# Side-chain swaps in a nanobody against a bacterial integron gene cassette protein

The target was an integron gene cassette protein from bacteria.

Target sequence: MDQTATIITAVSTPEYKKIVIETLQGLRYTADLACFESVYCFPKNFAEWQKVSIDSDSLALIWSSRFEVHGDQVIALSMKKEALSFQNQSASCS

Starting nanobody, numbered sequentially along the chain: QVQLVESGGGLVQAGGSLRLSCAASGYTSRILIVGWFRQAPGKEREGVAAMIVFPGLTLYADSVKGRFTISRDKGKNTVYLQMDSLKPEDTATYYCAAITFDSGRGLYDHWGQGTQVTVSS

All structures and outcomes here were computed from models of the binding interface, and none was measured.

## Leu101 and Val106

The first mutant put leucine in place of Phe101 and valine in place of Gly106, both in CDR3, and outperformed the starting nanobody in silico. The old residues had only grazed the target. Leu101 packed against target Ile75, and Val106 against target Tyr29, Ile75 and Met79, although the nanobody's Ile99 lost Met79. Aliphatic side chains probably suited this hydrophobic patch. Both swaps were kept, with neither isolated as the cause.

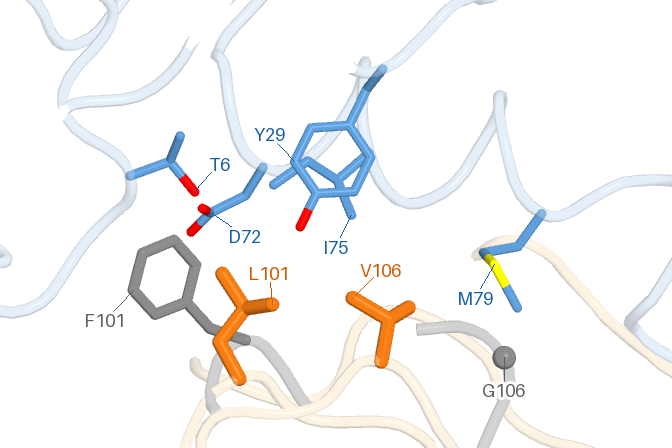
Leu101 and Val106 (orange) and the old residues (gray, laid onto the new pose) appear with target Tyr29, Ile75 and Met79 (blue). Only one of the repeated predictions is pictured each time, with dashes for its possible hydrogen bonds; the text goes by what most predictions agree on, which may be fewer bonds.

## Tyr101 and Gly106

With tyrosine in place of Leu101 and glycine in place of Val106, the modelled interface deteriorated. Tyr101 lay against target Thr4 and Asp72 instead of Ile75, and glycine had no side chain to replace valine's packing. A salt bridge from the nanobody's Arg105 to target Glu82 apparently could not compensate.

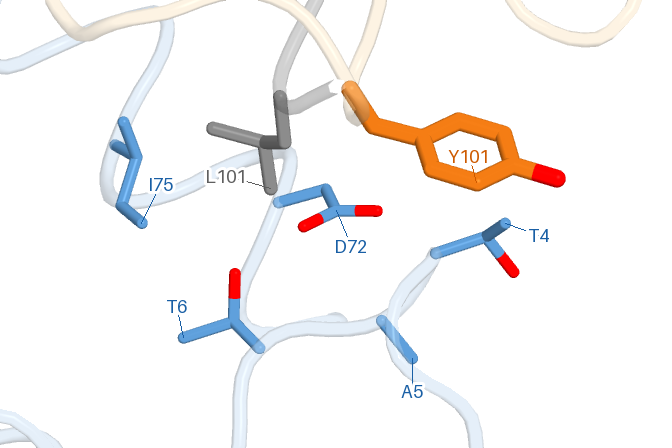
Tyrosine in place of Leu101 is shown with target Thr4, Asp72 and Ile75.

## Lys30 and His54

Lysine in place of Arg30 (CDR1) and histidine in place of Phe54 (CDR2) underperformed the best design so far. Arginine's hydrogen bond to target Thr4 disappeared, and the smaller, more polar histidine only brushed target Gln73, where phenylalanine had packed. The nanobody's Leu32, Leu101 and Val106 also lost contacts.

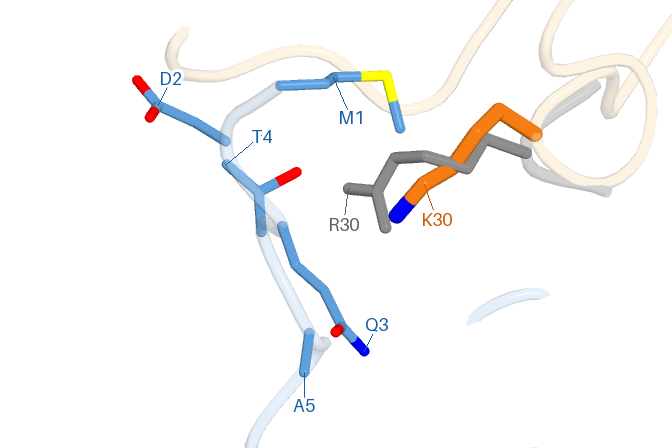
Lysine in place of Arg30 is shown with target Gln3 and Thr4.

## Tyr101 and Thr105

Tyrosine in place of Leu101, with threonine in place of Arg105, made the modelled interface deteriorate sharply. Tyrosine again traded target Ile75 for Thr4 and Asp72, and the nanobody's Pro55 lost target Phe36. Neither residue at 105 held a steady contact, so the size of the drop was not fully explained.

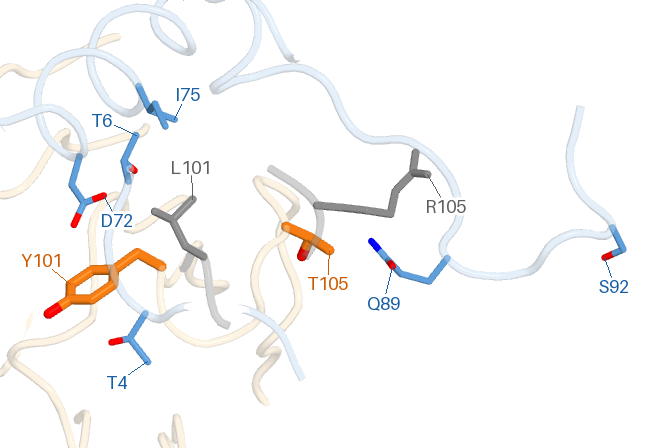
Tyr101 and Thr105 are shown with target Thr4, Asp72, Ile75 and Gln89.

## Ile53

Isoleucine in place of Val53 left the modelled interface essentially unchanged and was not kept. Neither side chain at this CDR2 position touched the target consistently.

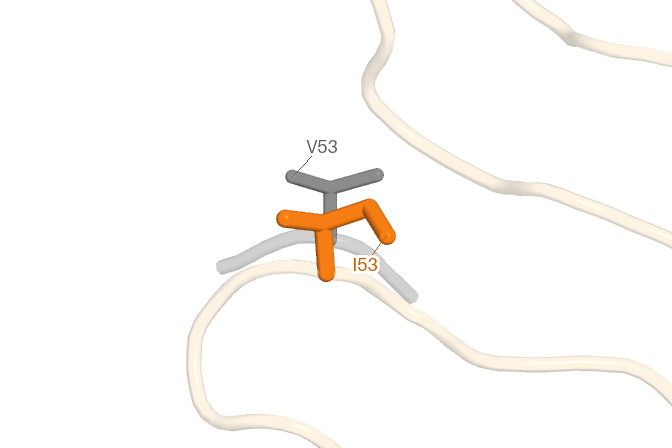
Isoleucine in place of Val53 is shown, with no target residue near enough to draw.

## Met99

Methionine in place of Ile99, in CDR3, outperformed the best design so far and was carried forward. Isoleucine had no stable contact, whereas methionine packed on target Ala76, plausibly because its longer, flexible chain could reach the helix. The loop's contacts shifted too: Leu107 gained target Met79 and Glu82, while Val106 lost its packing.

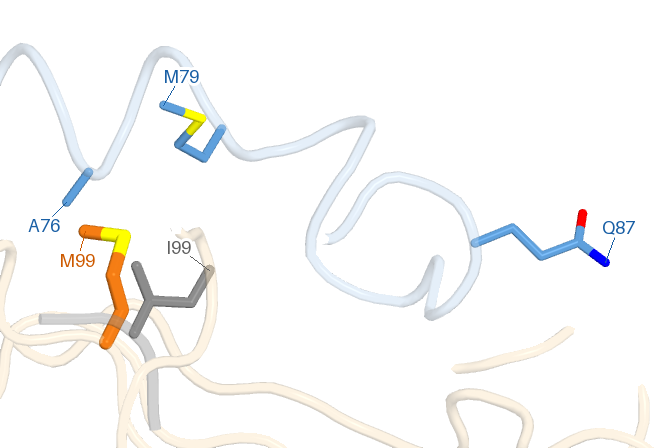
Methionine in place of Ile99 is shown with target Ala76 and Met79.

## Gln50

A mutant with glutamine in place of Ala50, in CDR2, underperformed badly, and its placement on the target became uncertain. Alanine had sat just beside target Ala83 and Leu84, a nonpolar spot that probably lacked room for a longer, polar side chain.

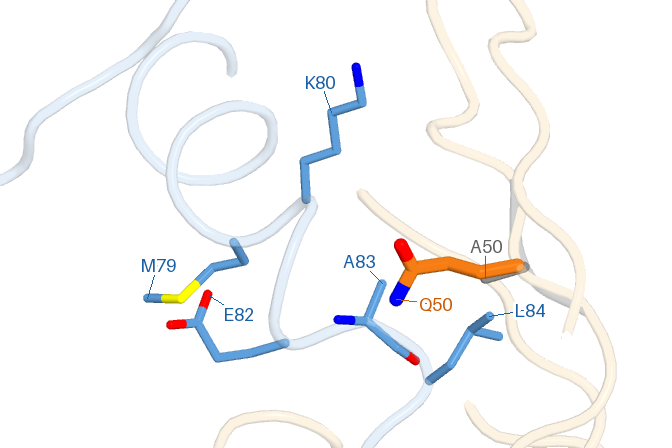
Glutamine in place of Ala50, laid onto the earlier pose, is shown with target Ala83 and Leu84.

## Ala59 and Val104

The modelled interface deteriorated greatly with alanine in place of Leu59 (CDR2) and valine in place of Gly104 (CDR3). No reliable pose emerged. Leucine had packed on target Lys80, and glycine had skimmed target Leu27 and Tyr29. Either lost packing or a crowded loop could have been responsible.

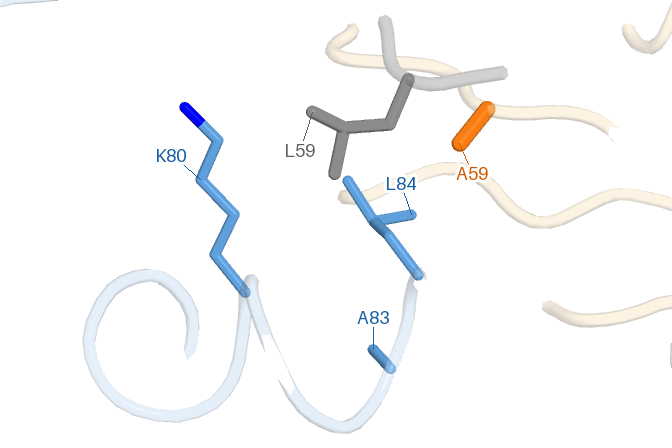
Alanine in place of Leu59 is shown with target Lys80, Ala83 and Leu84.

## Leu55 and Tyr107

Leucine in place of Pro55 (CDR2) and tyrosine in place of Leu107 (CDR3) improved the modelled interface, and both were kept. Each packed on fewer partners than its predecessor: Leu55 retained target Cys35 but not Phe36, and Tyr107 retained target Gln89 but not Met79 or Glu82.

The benefit may have come from a resettling of the nanobody. Its Ile33 gained target Met79 and Ala83, and its framework Phe37 gained target Ser85, while Leu32, Ile33 and Met99 let go of target Asp72 or Ala76.

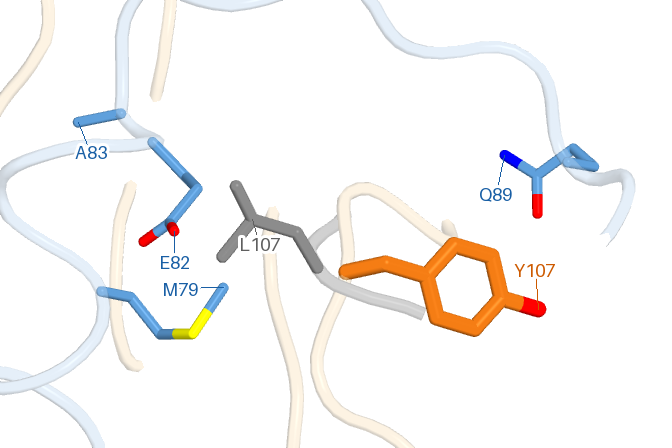
Tyrosine in place of Leu107 is shown with target Met79, Glu82 and Gln89.

## Asp56 and Ile59

Aspartate in place of Gly56 and isoleucine in place of Leu59 performed on a par with the best design so far and were set aside. Position 56 stayed free of steady contacts, and isoleucine reproduced leucine's packing on target Lys80 and Leu84.

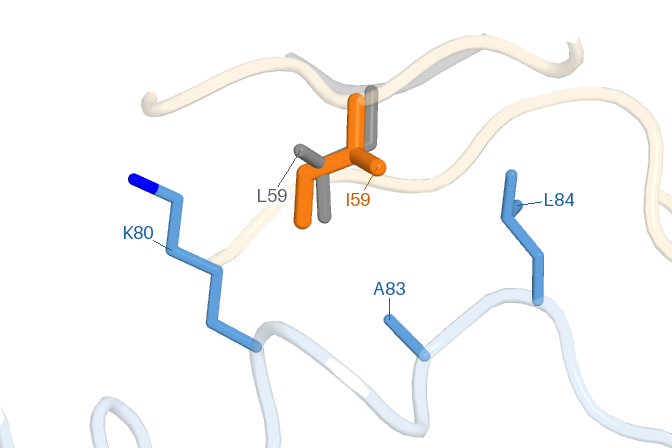
Isoleucine in place of Leu59 is shown with target Lys80 and Leu84.

## Ile59

On its own, isoleucine in place of Leu59 again made no real difference in silico. It held the same target residues, suggesting that either branched hydrophobe fitted. As in the double mutant, the nanobody's Ile33 lost target Ala83 at no evident cost.

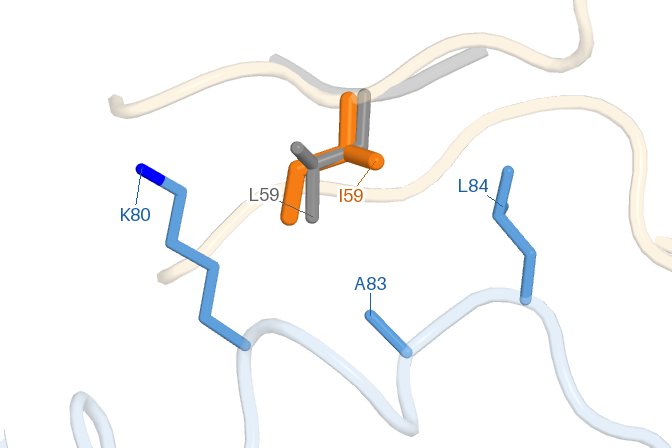
The single swap to Ile59 is shown with target Lys80, Ala83 and Leu84.

## Leu54 and Asp107

Leucine in place of Phe54, together with aspartate in place of Tyr107, underperformed by a wide margin. Phenylalanine had spanned target Phe36, Gln73, Ala76 and Leu77, whereas leucine packed only on Asp72 and Gln73. The short, charged aspartate hardly reached target Gln89. Both rings had probably supplied useful surface, which new contacts from the nanobody's Leu32 and Leu55 did not replace.

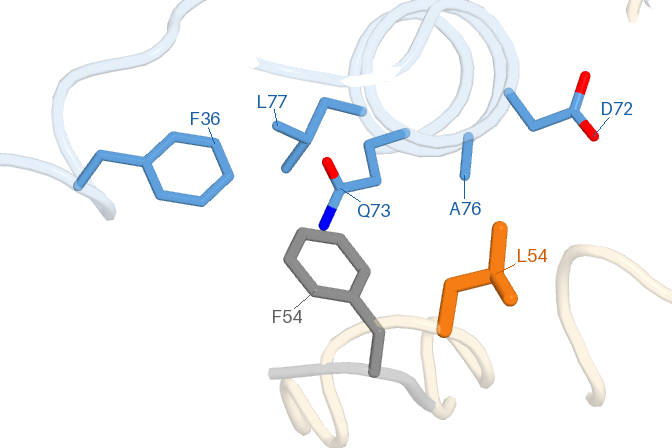
Leucine in place of Phe54 is shown with target Phe36, Asp72, Gln73, Ala76 and Leu77.

## Leu108

With leucine in place of Tyr108, in CDR3, the modelled interface held level, and tyrosine stayed. The swap removed packing on target Ala83 and a hydrogen bond to its backbone. Other contacts were reshuffled, and gains by the nanobody's Met99 on target Glu82 and Leu101 on target Asp72 and Ile75 may have offset the loss.

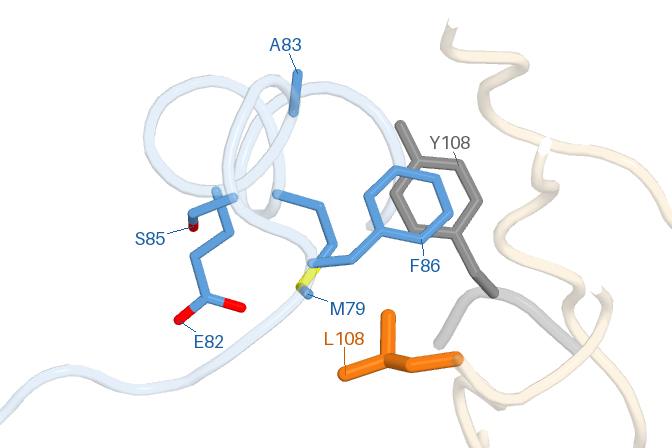
Leucine in place of Tyr108 is shown with target Met79, Ala83 and Phe86.

## Leu50 and Phe108

Leucine in place of Ala50 and phenylalanine in place of Tyr108 underperformed severely, leaving no dependable pose. Both old residues had packed on target Ala83. Because losing tyrosine's hydrogen bond had been tolerated and glutamine at 50 had not, crowding at 50 was the likelier cause.

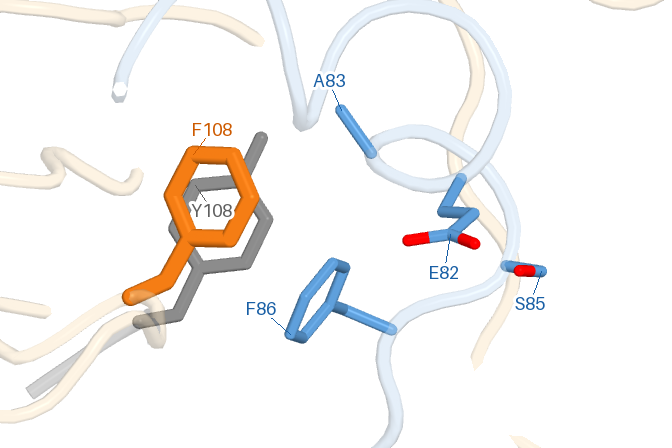
Phenylalanine in place of Tyr108 is shown with target Ala83 and Phe86.

## Ile53 and Asp56

Combining isoleucine in place of Val53 with aspartate in place of Gly56 had a neutral effect in silico, and neither was adopted. Both positions lacked lasting target contacts before and after.

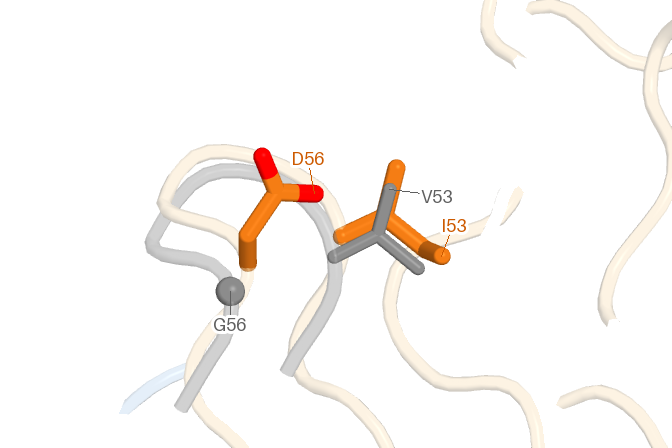
Ile53 and Asp56 are shown, with no target residue within drawing range.

## Glu103 and Phe107

The modelled interface deteriorated with glutamate in place of Ser103 and phenylalanine in place of Tyr107. Glutamate merely brushed target Gln25, where serine had made no steady contact. Phenylalanine lost target Gln89, hinting that tyrosine's hydroxyl suited that polar neighbor. A new hydrogen bond from the nanobody's Gly104 backbone to target Tyr29 was not enough.

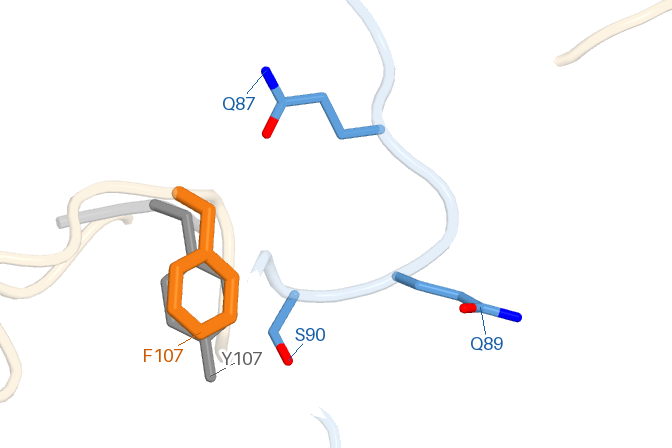
Phenylalanine in place of Tyr107 is shown with target Gln87, Gln89 and Ser90.

## Gly30

Glycine in place of Arg30 roughly matched the best design so far and was not retained. Arginine's packing on target Met1 faded, while the nanobody's Leu101 moved from target Thr6 to Ala5 and Ile75. The contact with the target's N-terminus seemed dispensable.

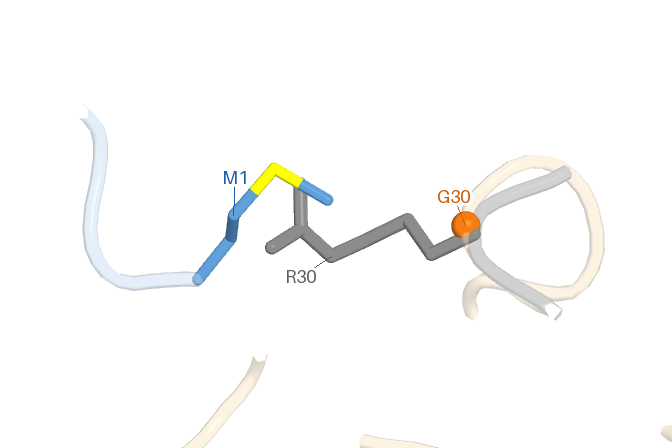
Glycine in place of Arg30 is shown with target Met1.

## Ile99 and Leu107

Isoleucine in place of Met99 and leucine in place of Tyr107, both reversions, underperformed in silico. Packing on target Met79 and Gln89, respectively, dwindled to glancing contact, and the nanobody's Phe37 lost target Ser85. The shorter side chains probably lacked the reach.

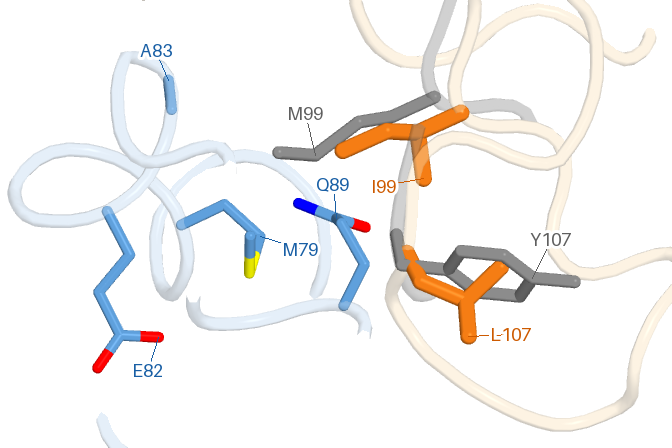
Ile99 and Leu107 are shown with target Met79, Glu82, Ala83 and Gln89.

## Phe52 and Phe101

With phenylalanine in place of both Ile52 (CDR2) and Leu101, the modelled interface deteriorated drastically, and the pose became unreliable. Isoleucine had nestled against target Ala76 and Lys80, and leucine against target Thr6. The starting nanobody had accommodated Phe101, so a ring at 52 was the stronger suspect, though it was never tested alone.

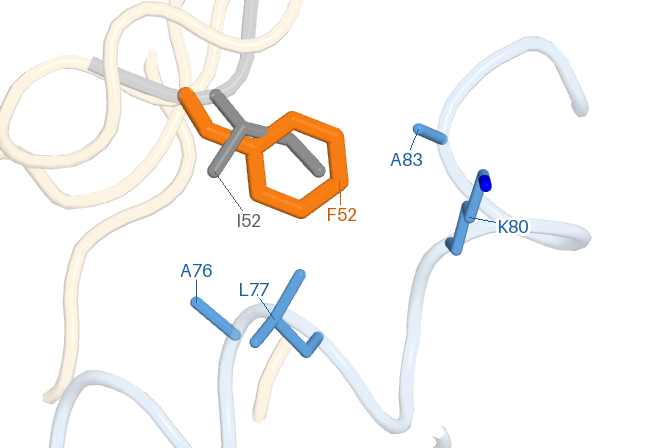
Phenylalanine in place of Ile52 is shown with target Ala76, Leu77 and Lys80.

## What this target wants from a binder

The best design overall carried Leu55, Met99, Leu101, Val106 and Tyr107. It far outperformed the starting nanobody in silico, with moderate confidence in its predicted interface.

Final sequence: QVQLVESGGGLVQAGGSLRLSCAASGYTSRILIVGWFRQAPGKEREGVAAMIVFLGLTLYADSVKGRFTISRDKGKNTVYLQMDSLKPEDTATYYCAAMTLDSGRVYYDHWGQGTQVTVSS

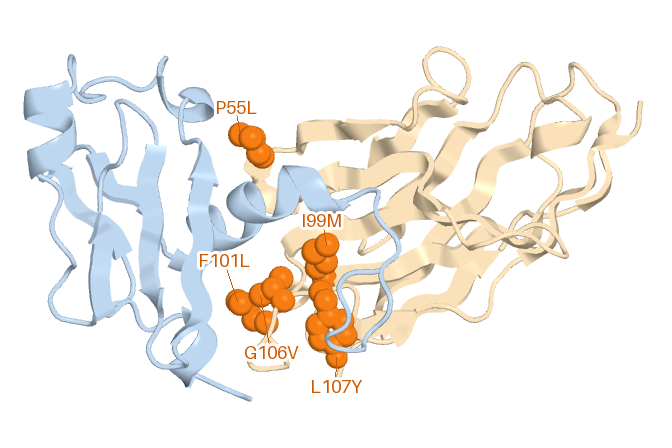
The final complex shows the target in pale blue, the nanobody in pale orange and the changed side chains as orange spheres.

The predictions favored hydrophobic coverage of the target's helical stretch from Ile75 to Ala83 and the loop beyond it. The nanobody's Leu32, Ile33, Met99 and Val106 covered target Ile75, Ala76 and Met79, while framework Phe37, Arg45 and Trp111 gathered around target Phe86.

In CDR2, the models favored a small residue at 50, isoleucine at 52, phenylalanine at 54, and leucine or isoleucine at 59. In CDR3, they favored methionine at 99, aliphatic residues at 101 and 106, and tyrosine at 107. Of the five retained swaps, only Met99 was tested alone. Nanobody positions 30, 53, 56 and 108 tolerated some change without gain.

The predictions argued against bulk at 50 and, less certainly because the swaps came in pairs, against rings at 52 or 101, valine at 104, and smaller side chains at 54, 59, 106 or 107.